A loop phenylalanine, flanked by a glutamate and a lysine, marked the site on the target, a YtkA-like domain-containing protein from Pseudobdellovibrionaceae. The sequence used may be a single domain of that protein, and the binder was a nanobody. All structures and outcomes here came from a prediction model, without measurement, and real binding may differ.

Target: MKNLIFALVFCFSISSLAHEGHHDAPGMVQAPKGGVIKSLEESHIEVVAKGNEVKVYLYSKDLKPADASRFKIKLSAELPRAKKKEALEFKANGNVLESSFDAKGAHRYTLIVNISDSVSGHDDVLKFTVEPRK

Starting nanobody: QVQLQESGGGLVQPGGSLRLSCTASESISKFNFMGWYRQISGKERELVARINIGDGSTDYSDSVKGRFTITRDNTKNTVYLQMNSLKRGDTAVYYCNAVLKTKYSIEAIWGQGTQVTVSS

In silico complex, binder last:
């Protein structure tokens, strides 16, 4: 009985109800466009995909728009079970990269962002699962 | 590898003028954009002025409009920043930038920077 009481007190004291991994959790960043956002050392990258359309948004650390000219960027996509990536053409307009990818009826694919941020000096590879049919 | 070399920085009084130069180690016609950013001490690097190498159109930050002018000379592989009516708030390290865009990639290239100090 004493051990169960201590276990319950410790769980409640940790505030497990408050830590469900939603918005406002420490280290969580809210996606300004409602997409999937991933953080780098000095920037954030958000992917918004709708049908064949793919948009990649670039942000500084404080979530202000970061111009594409700050970065070195390549985009590619990989279908499930495919052994090779396909390079994606894109146009950059300010902080937005605009691209498209036809998944050819697949339920999902991986968008791969190869990025170097001139502010951090780091090279990164980000992978996003995209569901074009959602 | 393409290199960018800045020159023309220095110490100037408020209300004075400076002209920055940025010379590329290759033809600038290969770039989509060239421009100038600055880093004021304690702040992030910010855009000052940018020129589209293809069509010559320009873009300026609000803080420098009407005072700064970006130009290019393709025959000298050089971009210039004419800075007039300088203020103490223009004190910063000024960086040359060049952007190469392909269908598949963006590449940003930076110079090492040149100090501009506006002080009496």

Residues were numbered sequentially along each chain, with no antibody scheme. At the start, the nanobody's CDR3 lay along target residues A68 to K74 and A87 to A92, while its CDR2 and framework reached target D67, S69 and S118. Each step mutated the parent, the best nanobody so far, and was compared with it.

## Step 1: K101Q

K101Q, in CDR3, was predicted to bind better and joined the parent. The lysine had rested against target A92 and hydrogen-bonded to its backbone. Glutamine bonded to the backbone of target F90 instead, while binder Y104 lost its hydrogen bond to target E89. A neutral amide may suit this stretch, which includes the positive target K91.

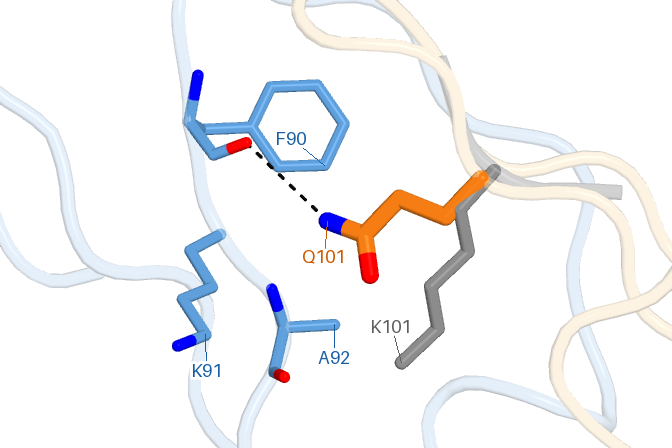
K101Q near target F90, K91 and A92, with the old side chain gray, the new one orange and target residues blue. Here and below, any dashes link polar atoms that lie close in one sampled model; the text counts only contacts that most of the models share.

## Step 2: I106A

The calculation disfavored I106A. This CDR3 isoleucine had packed against target A68, I73 and F90, with a backbone hydrogen bond to I73. The mutant could not be placed reliably, perhaps because alanine was too small for that hydrophobic patch.

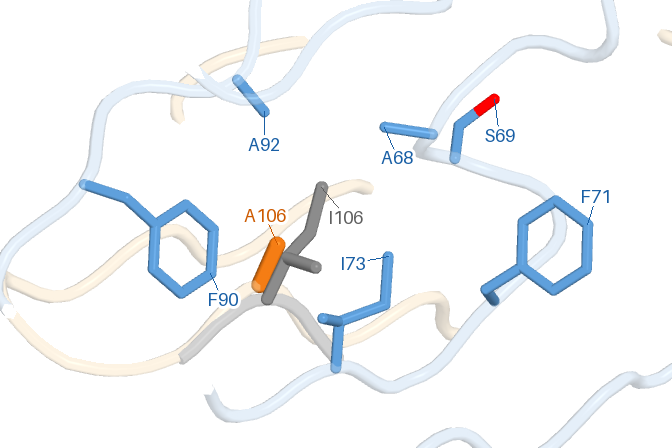
I106A with target A68, I73 and F90.

## Step 3: K103T+I106M

K103T+I106M was predicted to bind worse. In the parent, CDR3 residue K103 formed a salt bridge with target E89 and paired backbones with target F90. The variant's docking was uncertain, and the lost charge could not be separated from the more flexible side chain at 106.

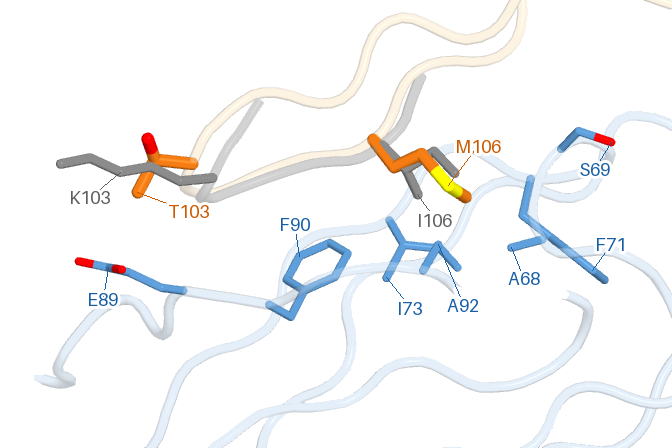
K103T+I106M with target I73, E89 and F90.

## Step 4: V99N+K103V

V99N+K103V left predicted binding about the same and was set aside. Asparagine, in CDR3, touched target S69 as valine had. Binder V103 lost the salt bridge but kept the packing on target E89 and the backbone bond, and binder Y104 regained its hydrogen bond to E89. The salt bridge appeared dispensable in this combination.

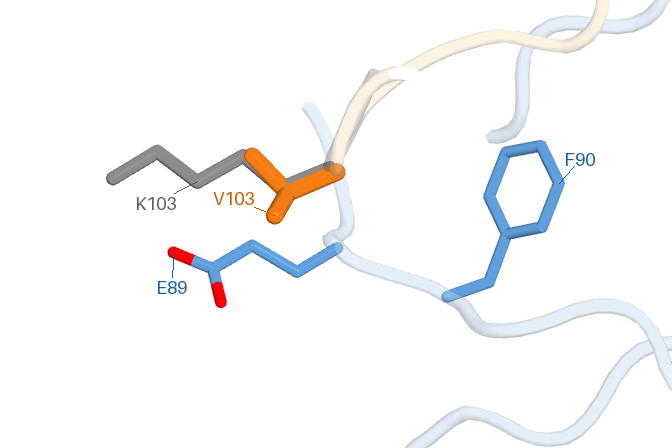
K103V beside target E89 and F90.

## Step 5: K103R

K103R was neither favored nor disfavored, so lysine stayed. Arginine, also long and positive, reproduced the contacts with target E89 and F90. Binder Y104 again bonded to E89, without evident benefit.

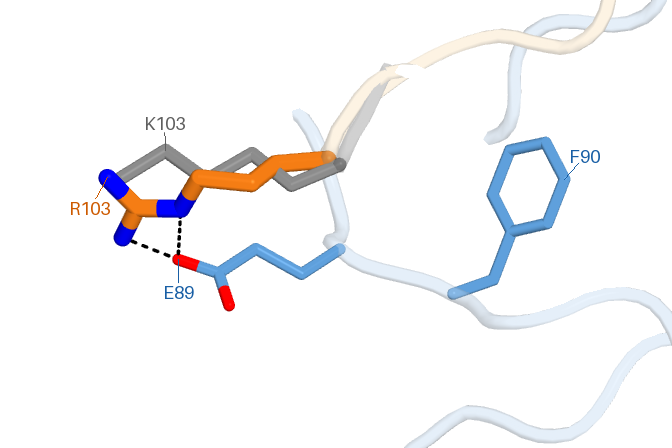
K103R beside target E89 and F90.

## Step 6: K103I+A108E

K103I+A108E was predicted to bind far worse, with no dependable binding mode. Binder A108, in CDR3, had only grazed target S69 through K72. Since valine had been tolerated at 103, crowding by the new glutamate was a plausible cause, but neither mutation was tested alone.

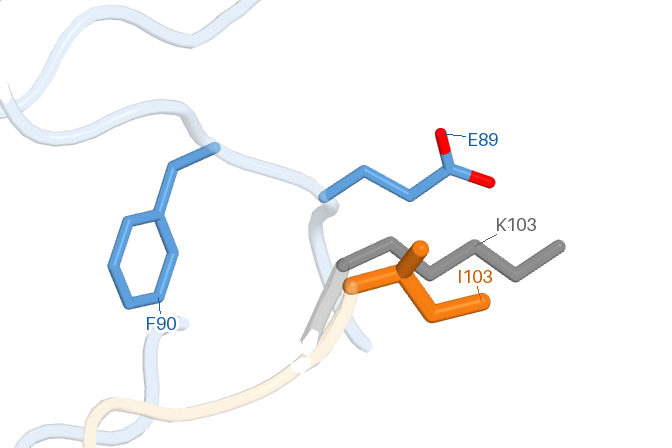
K103I beside target E89 and F90.

## Step 7: K103Y

K103Y was disfavored, and the model could not settle on a complex. Position 103 had accepted arginine and, in a pair, valine, so a bulky ring beside target E89 and F90 seemed a likelier problem than the lost charge.

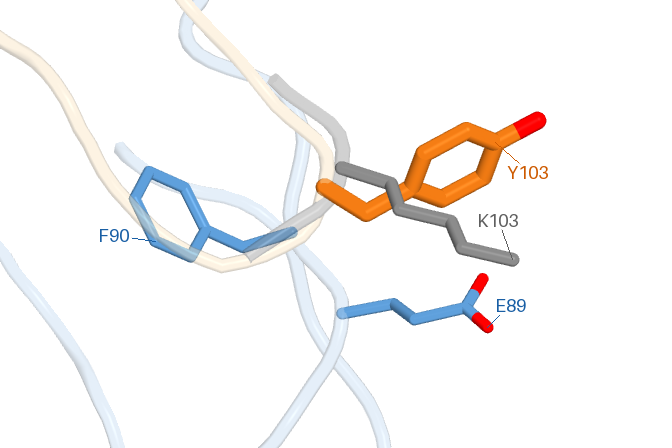
K103Y laid onto the parent's pose, beside target E89 and F90.

## Step 8: I106P

The calculation strongly disfavored I106P, leaving its placement unresolved. Proline lacks a backbone NH and restricts the chain, so it probably disturbed the backbone pairing with target I73 as well as the hydrophobic packing.

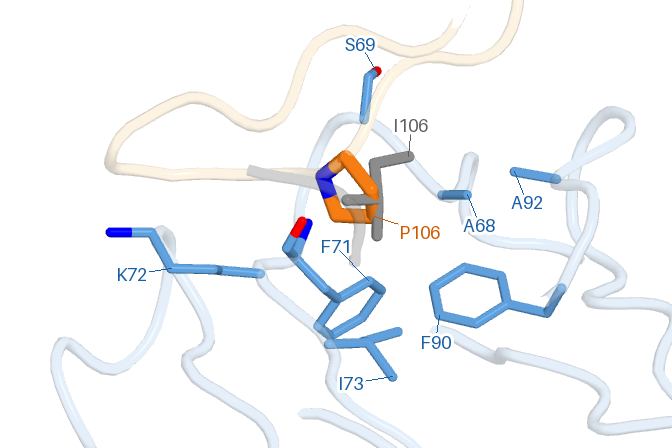
I106P with target A68, I73 and F90.

## Step 9: Y104L

Y104L, in CDR3, made little difference to predicted binding and was not kept. Tyrosine had lain across target A87, L88 and E89, and leucine still reached A87 and E89. The aromatic ring seemed unnecessary.

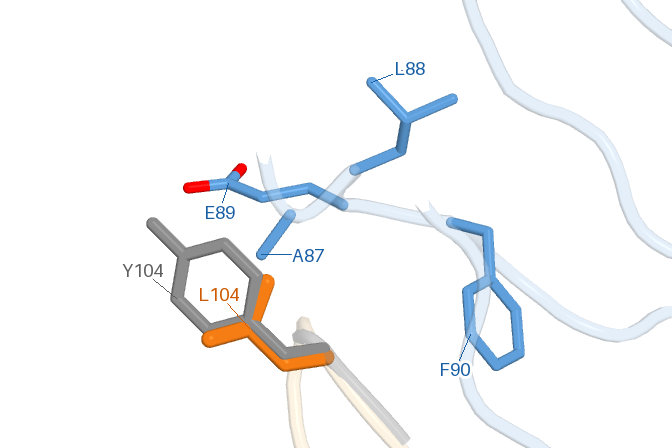
Y104L against target A87, L88 and E89.

## Step 10: N97T

With N97T, predicted binding was essentially unchanged, as was the parent. This CDR3 asparagine had just brushed target S69, and threonine made no consistent contact. A salt bridge appeared between binder E107 and target K72, to no clear advantage.

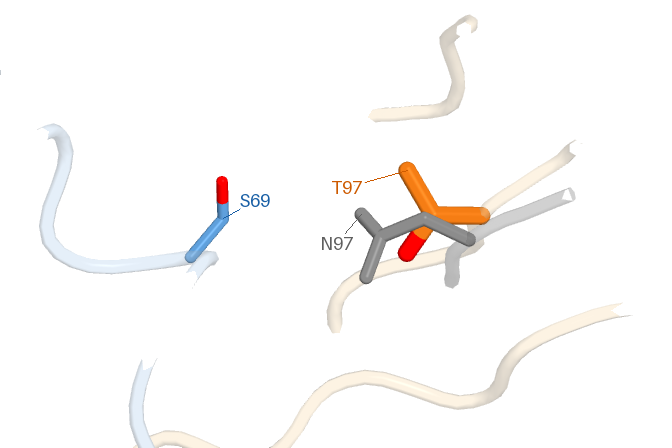
N97T near target S69.

## Step 11: S105K

S105K was neutral in the calculation and was dropped. Both CDR3 side chains leaned on target K74, so a like charge was apparently tolerated. In the framework, binder E44 gained a hydrogen bond to the backbone of target K61, and binder W110 met target R70.

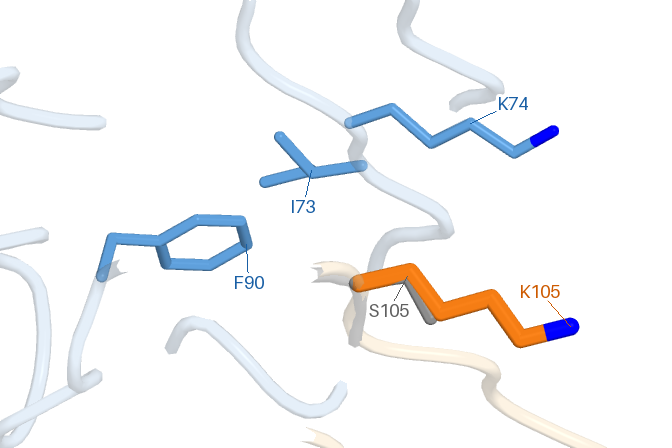
S105K near target I73, K74 and F90.

## Step 12: E107D

E107D was predicted to bind about as well as the parent, which was retained. The shorter CDR3 acid kept its packing on target K72 and added a salt bridge, while binder I106 lost touch with target A68. These changes may have offset each other.

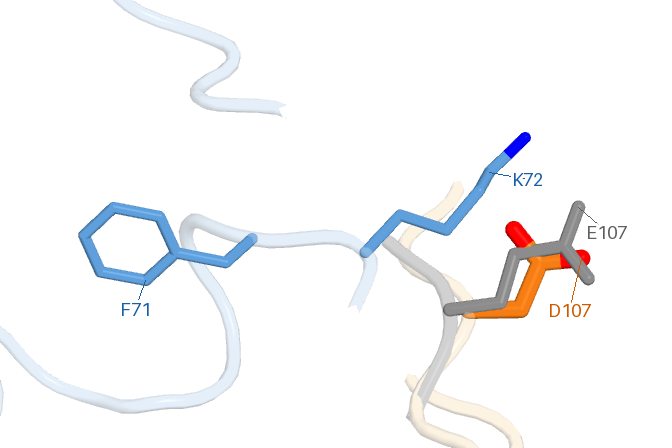
E107D beside target F71 and K72.

## Step 13: R50S

R50S, in CDR2, was predicted to bind worse. Arginine had formed a salt bridge with target D67, which a short, neutral serine cannot supply. No reliable complex emerged, suggesting that this charge pair helped anchor the nanobody.

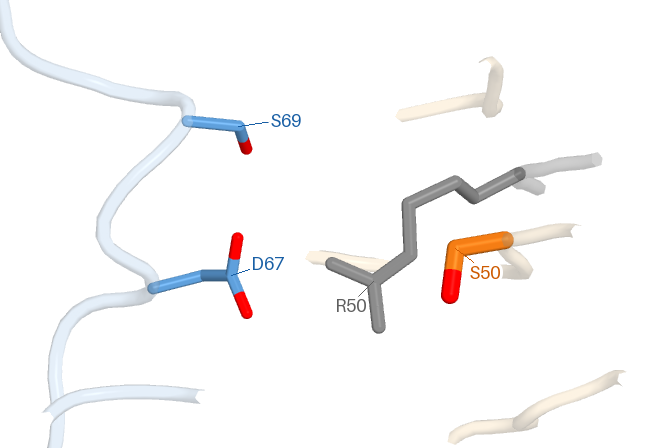
R50S near target D67 and S69.

## Step 14: Q101E+Y104D

Q101E+Y104D was heavily disfavored, and its docking was uncertain. Glutamate lacks the amide donor that had likely bonded to the backbone of target F90, and aspartate put a negative charge where tyrosine had covered target E89. Either could have been responsible.

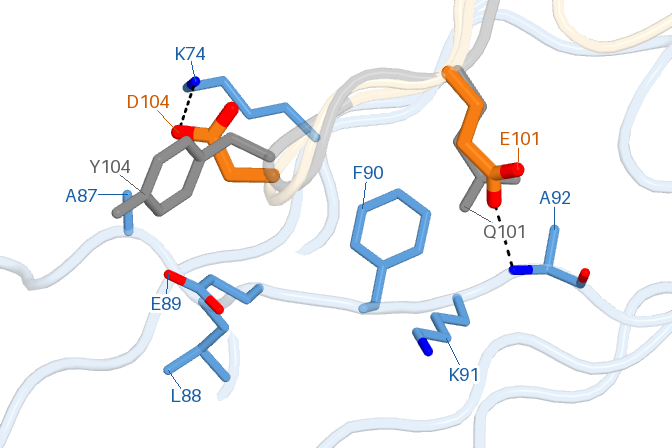
Q101E+Y104D along target A87 to A92.

## Step 15: R50K

R50K was predicted to bind far better and was carried forward. Lysine preserved the salt bridge with target D67 and also packed against it. Framework residue Y37 gained packing on target S69 and R70 and a hydrogen bond to the R70 backbone, although binder I106 slipped from target A68 and I73. The slimmer cation may have let the framework settle closer.

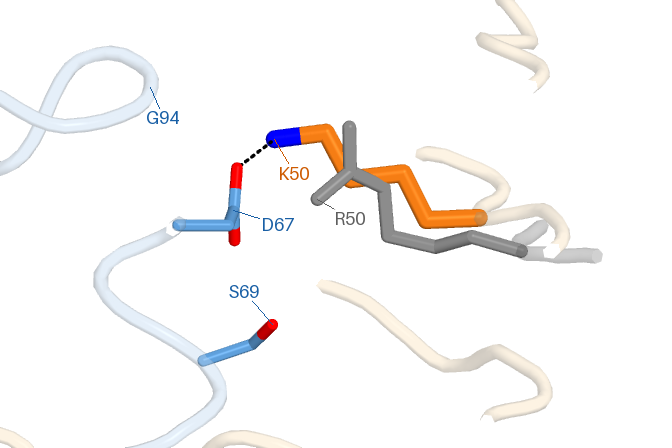
R50K with target D67, S69 and G94.

## Step 16: K103R

On the new parent, K103R left the prediction level and was not adopted. Lysine here lacked a salt bridge to target E89. Arginine supplied one, and binder Y104 hydrogen-bonded to E89, but neither contact seemed to matter much.

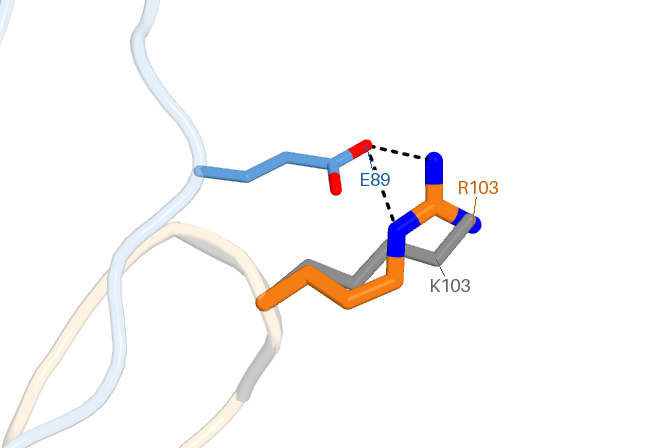
K103R beside target E89.

## Step 17: V99L

The calculation favored V99L, which entered the parent. Leucine contacted target S69 as valine had, so the gain may have been indirect. Binder I106 returned to target A68 and I73, and binder Q101 added a hydrogen bond to the backbone of target A92, while binder Y37 lost its packing on S69. The longer side chain perhaps seated CDR3 better.

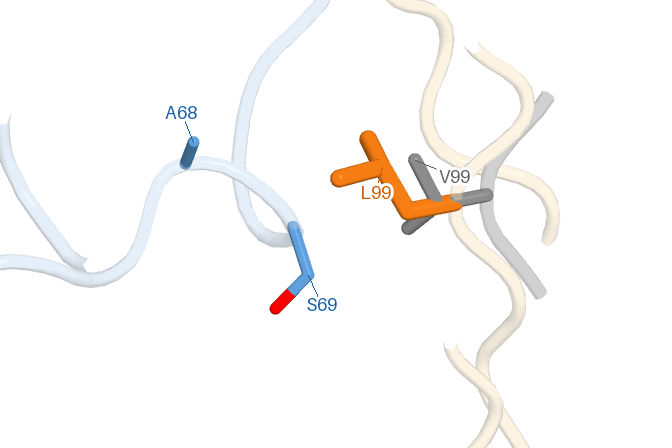
V99L with target A68 and S69.

## Step 18: F33S+Y104R

F33S+Y104R was predicted to bind better, and both mutations were kept. In CDR1, phenylalanine had made no lasting target contact, and serine only skimmed target S69. Arginine gave up target A87 and L88 but packed on E89 and formed a salt bridge with it, while binder L99 reached target A68. The charge pairing was a plausible contributor, though neither mutation was isolated.

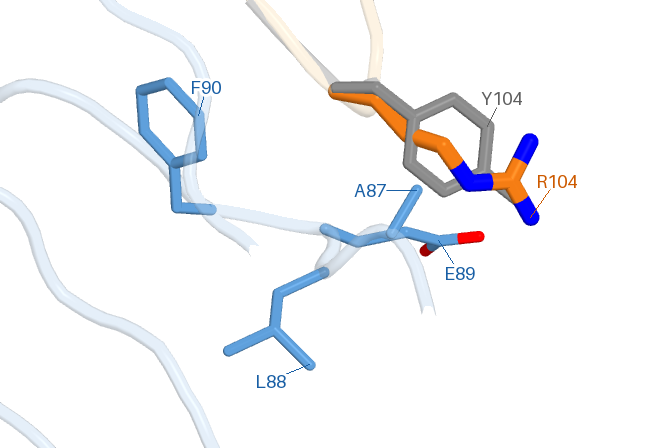
Y104R near target A87, L88, E89 and F90.

## The final design

The best design carried F33S+R50K+V99L+K101Q+Y104R. It was predicted to bind far better than the start, with a confidently modelled interface.

Final nanobody: QVQLQESGGGLVQPGGSLRLSCTASESISKFNSMGWYRQISGKERELVAKINIGDGSTDYSDSVKGRFTITRDNTKNTVYLQMNSLKRGDTAVYYCNALLQTKRSIEAIWGQGTQVTVSS

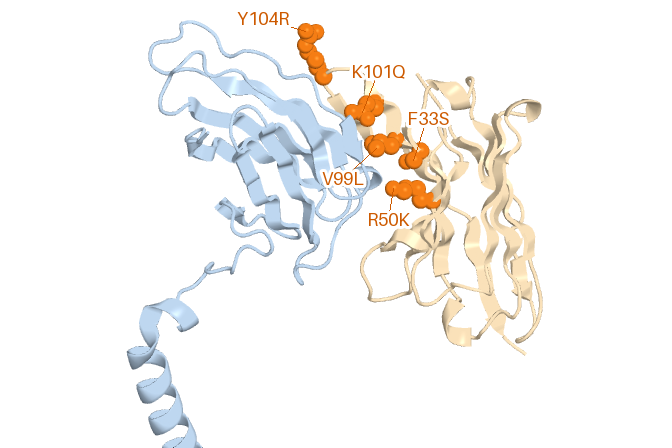
The final complex, with the target pale blue, the binder pale orange and the side chains that differ from the start as orange spheres.

The predictions favored a CDR3 that paired its backbone with target F71, I73 and F90 and set isoleucine 106 against target A68, I73 and F90. They also favored a positive residue at binder 50 for target D67, with lysine well ahead of arginine. Leucine suited binder 99, over target A68 and S69, and glutamine suited binder 101, along the backbone of target F90 and A92. Arginine at 104, facing target E89, was favored together with serine at 33. Framework residues Y37 and W110, never varied, held target S69, R70 and S118.

The conservative changes at binder 103 and 107, and the swaps tried at 97 and 105, made little predicted difference, even when they brought extra salt bridges or hydrogen bonds. The calculation argued against alanine or proline at 106, tyrosine at 103 and serine at 50. Acids at 101, 104 and 108 were also suspect, though they appeared only in double mutants.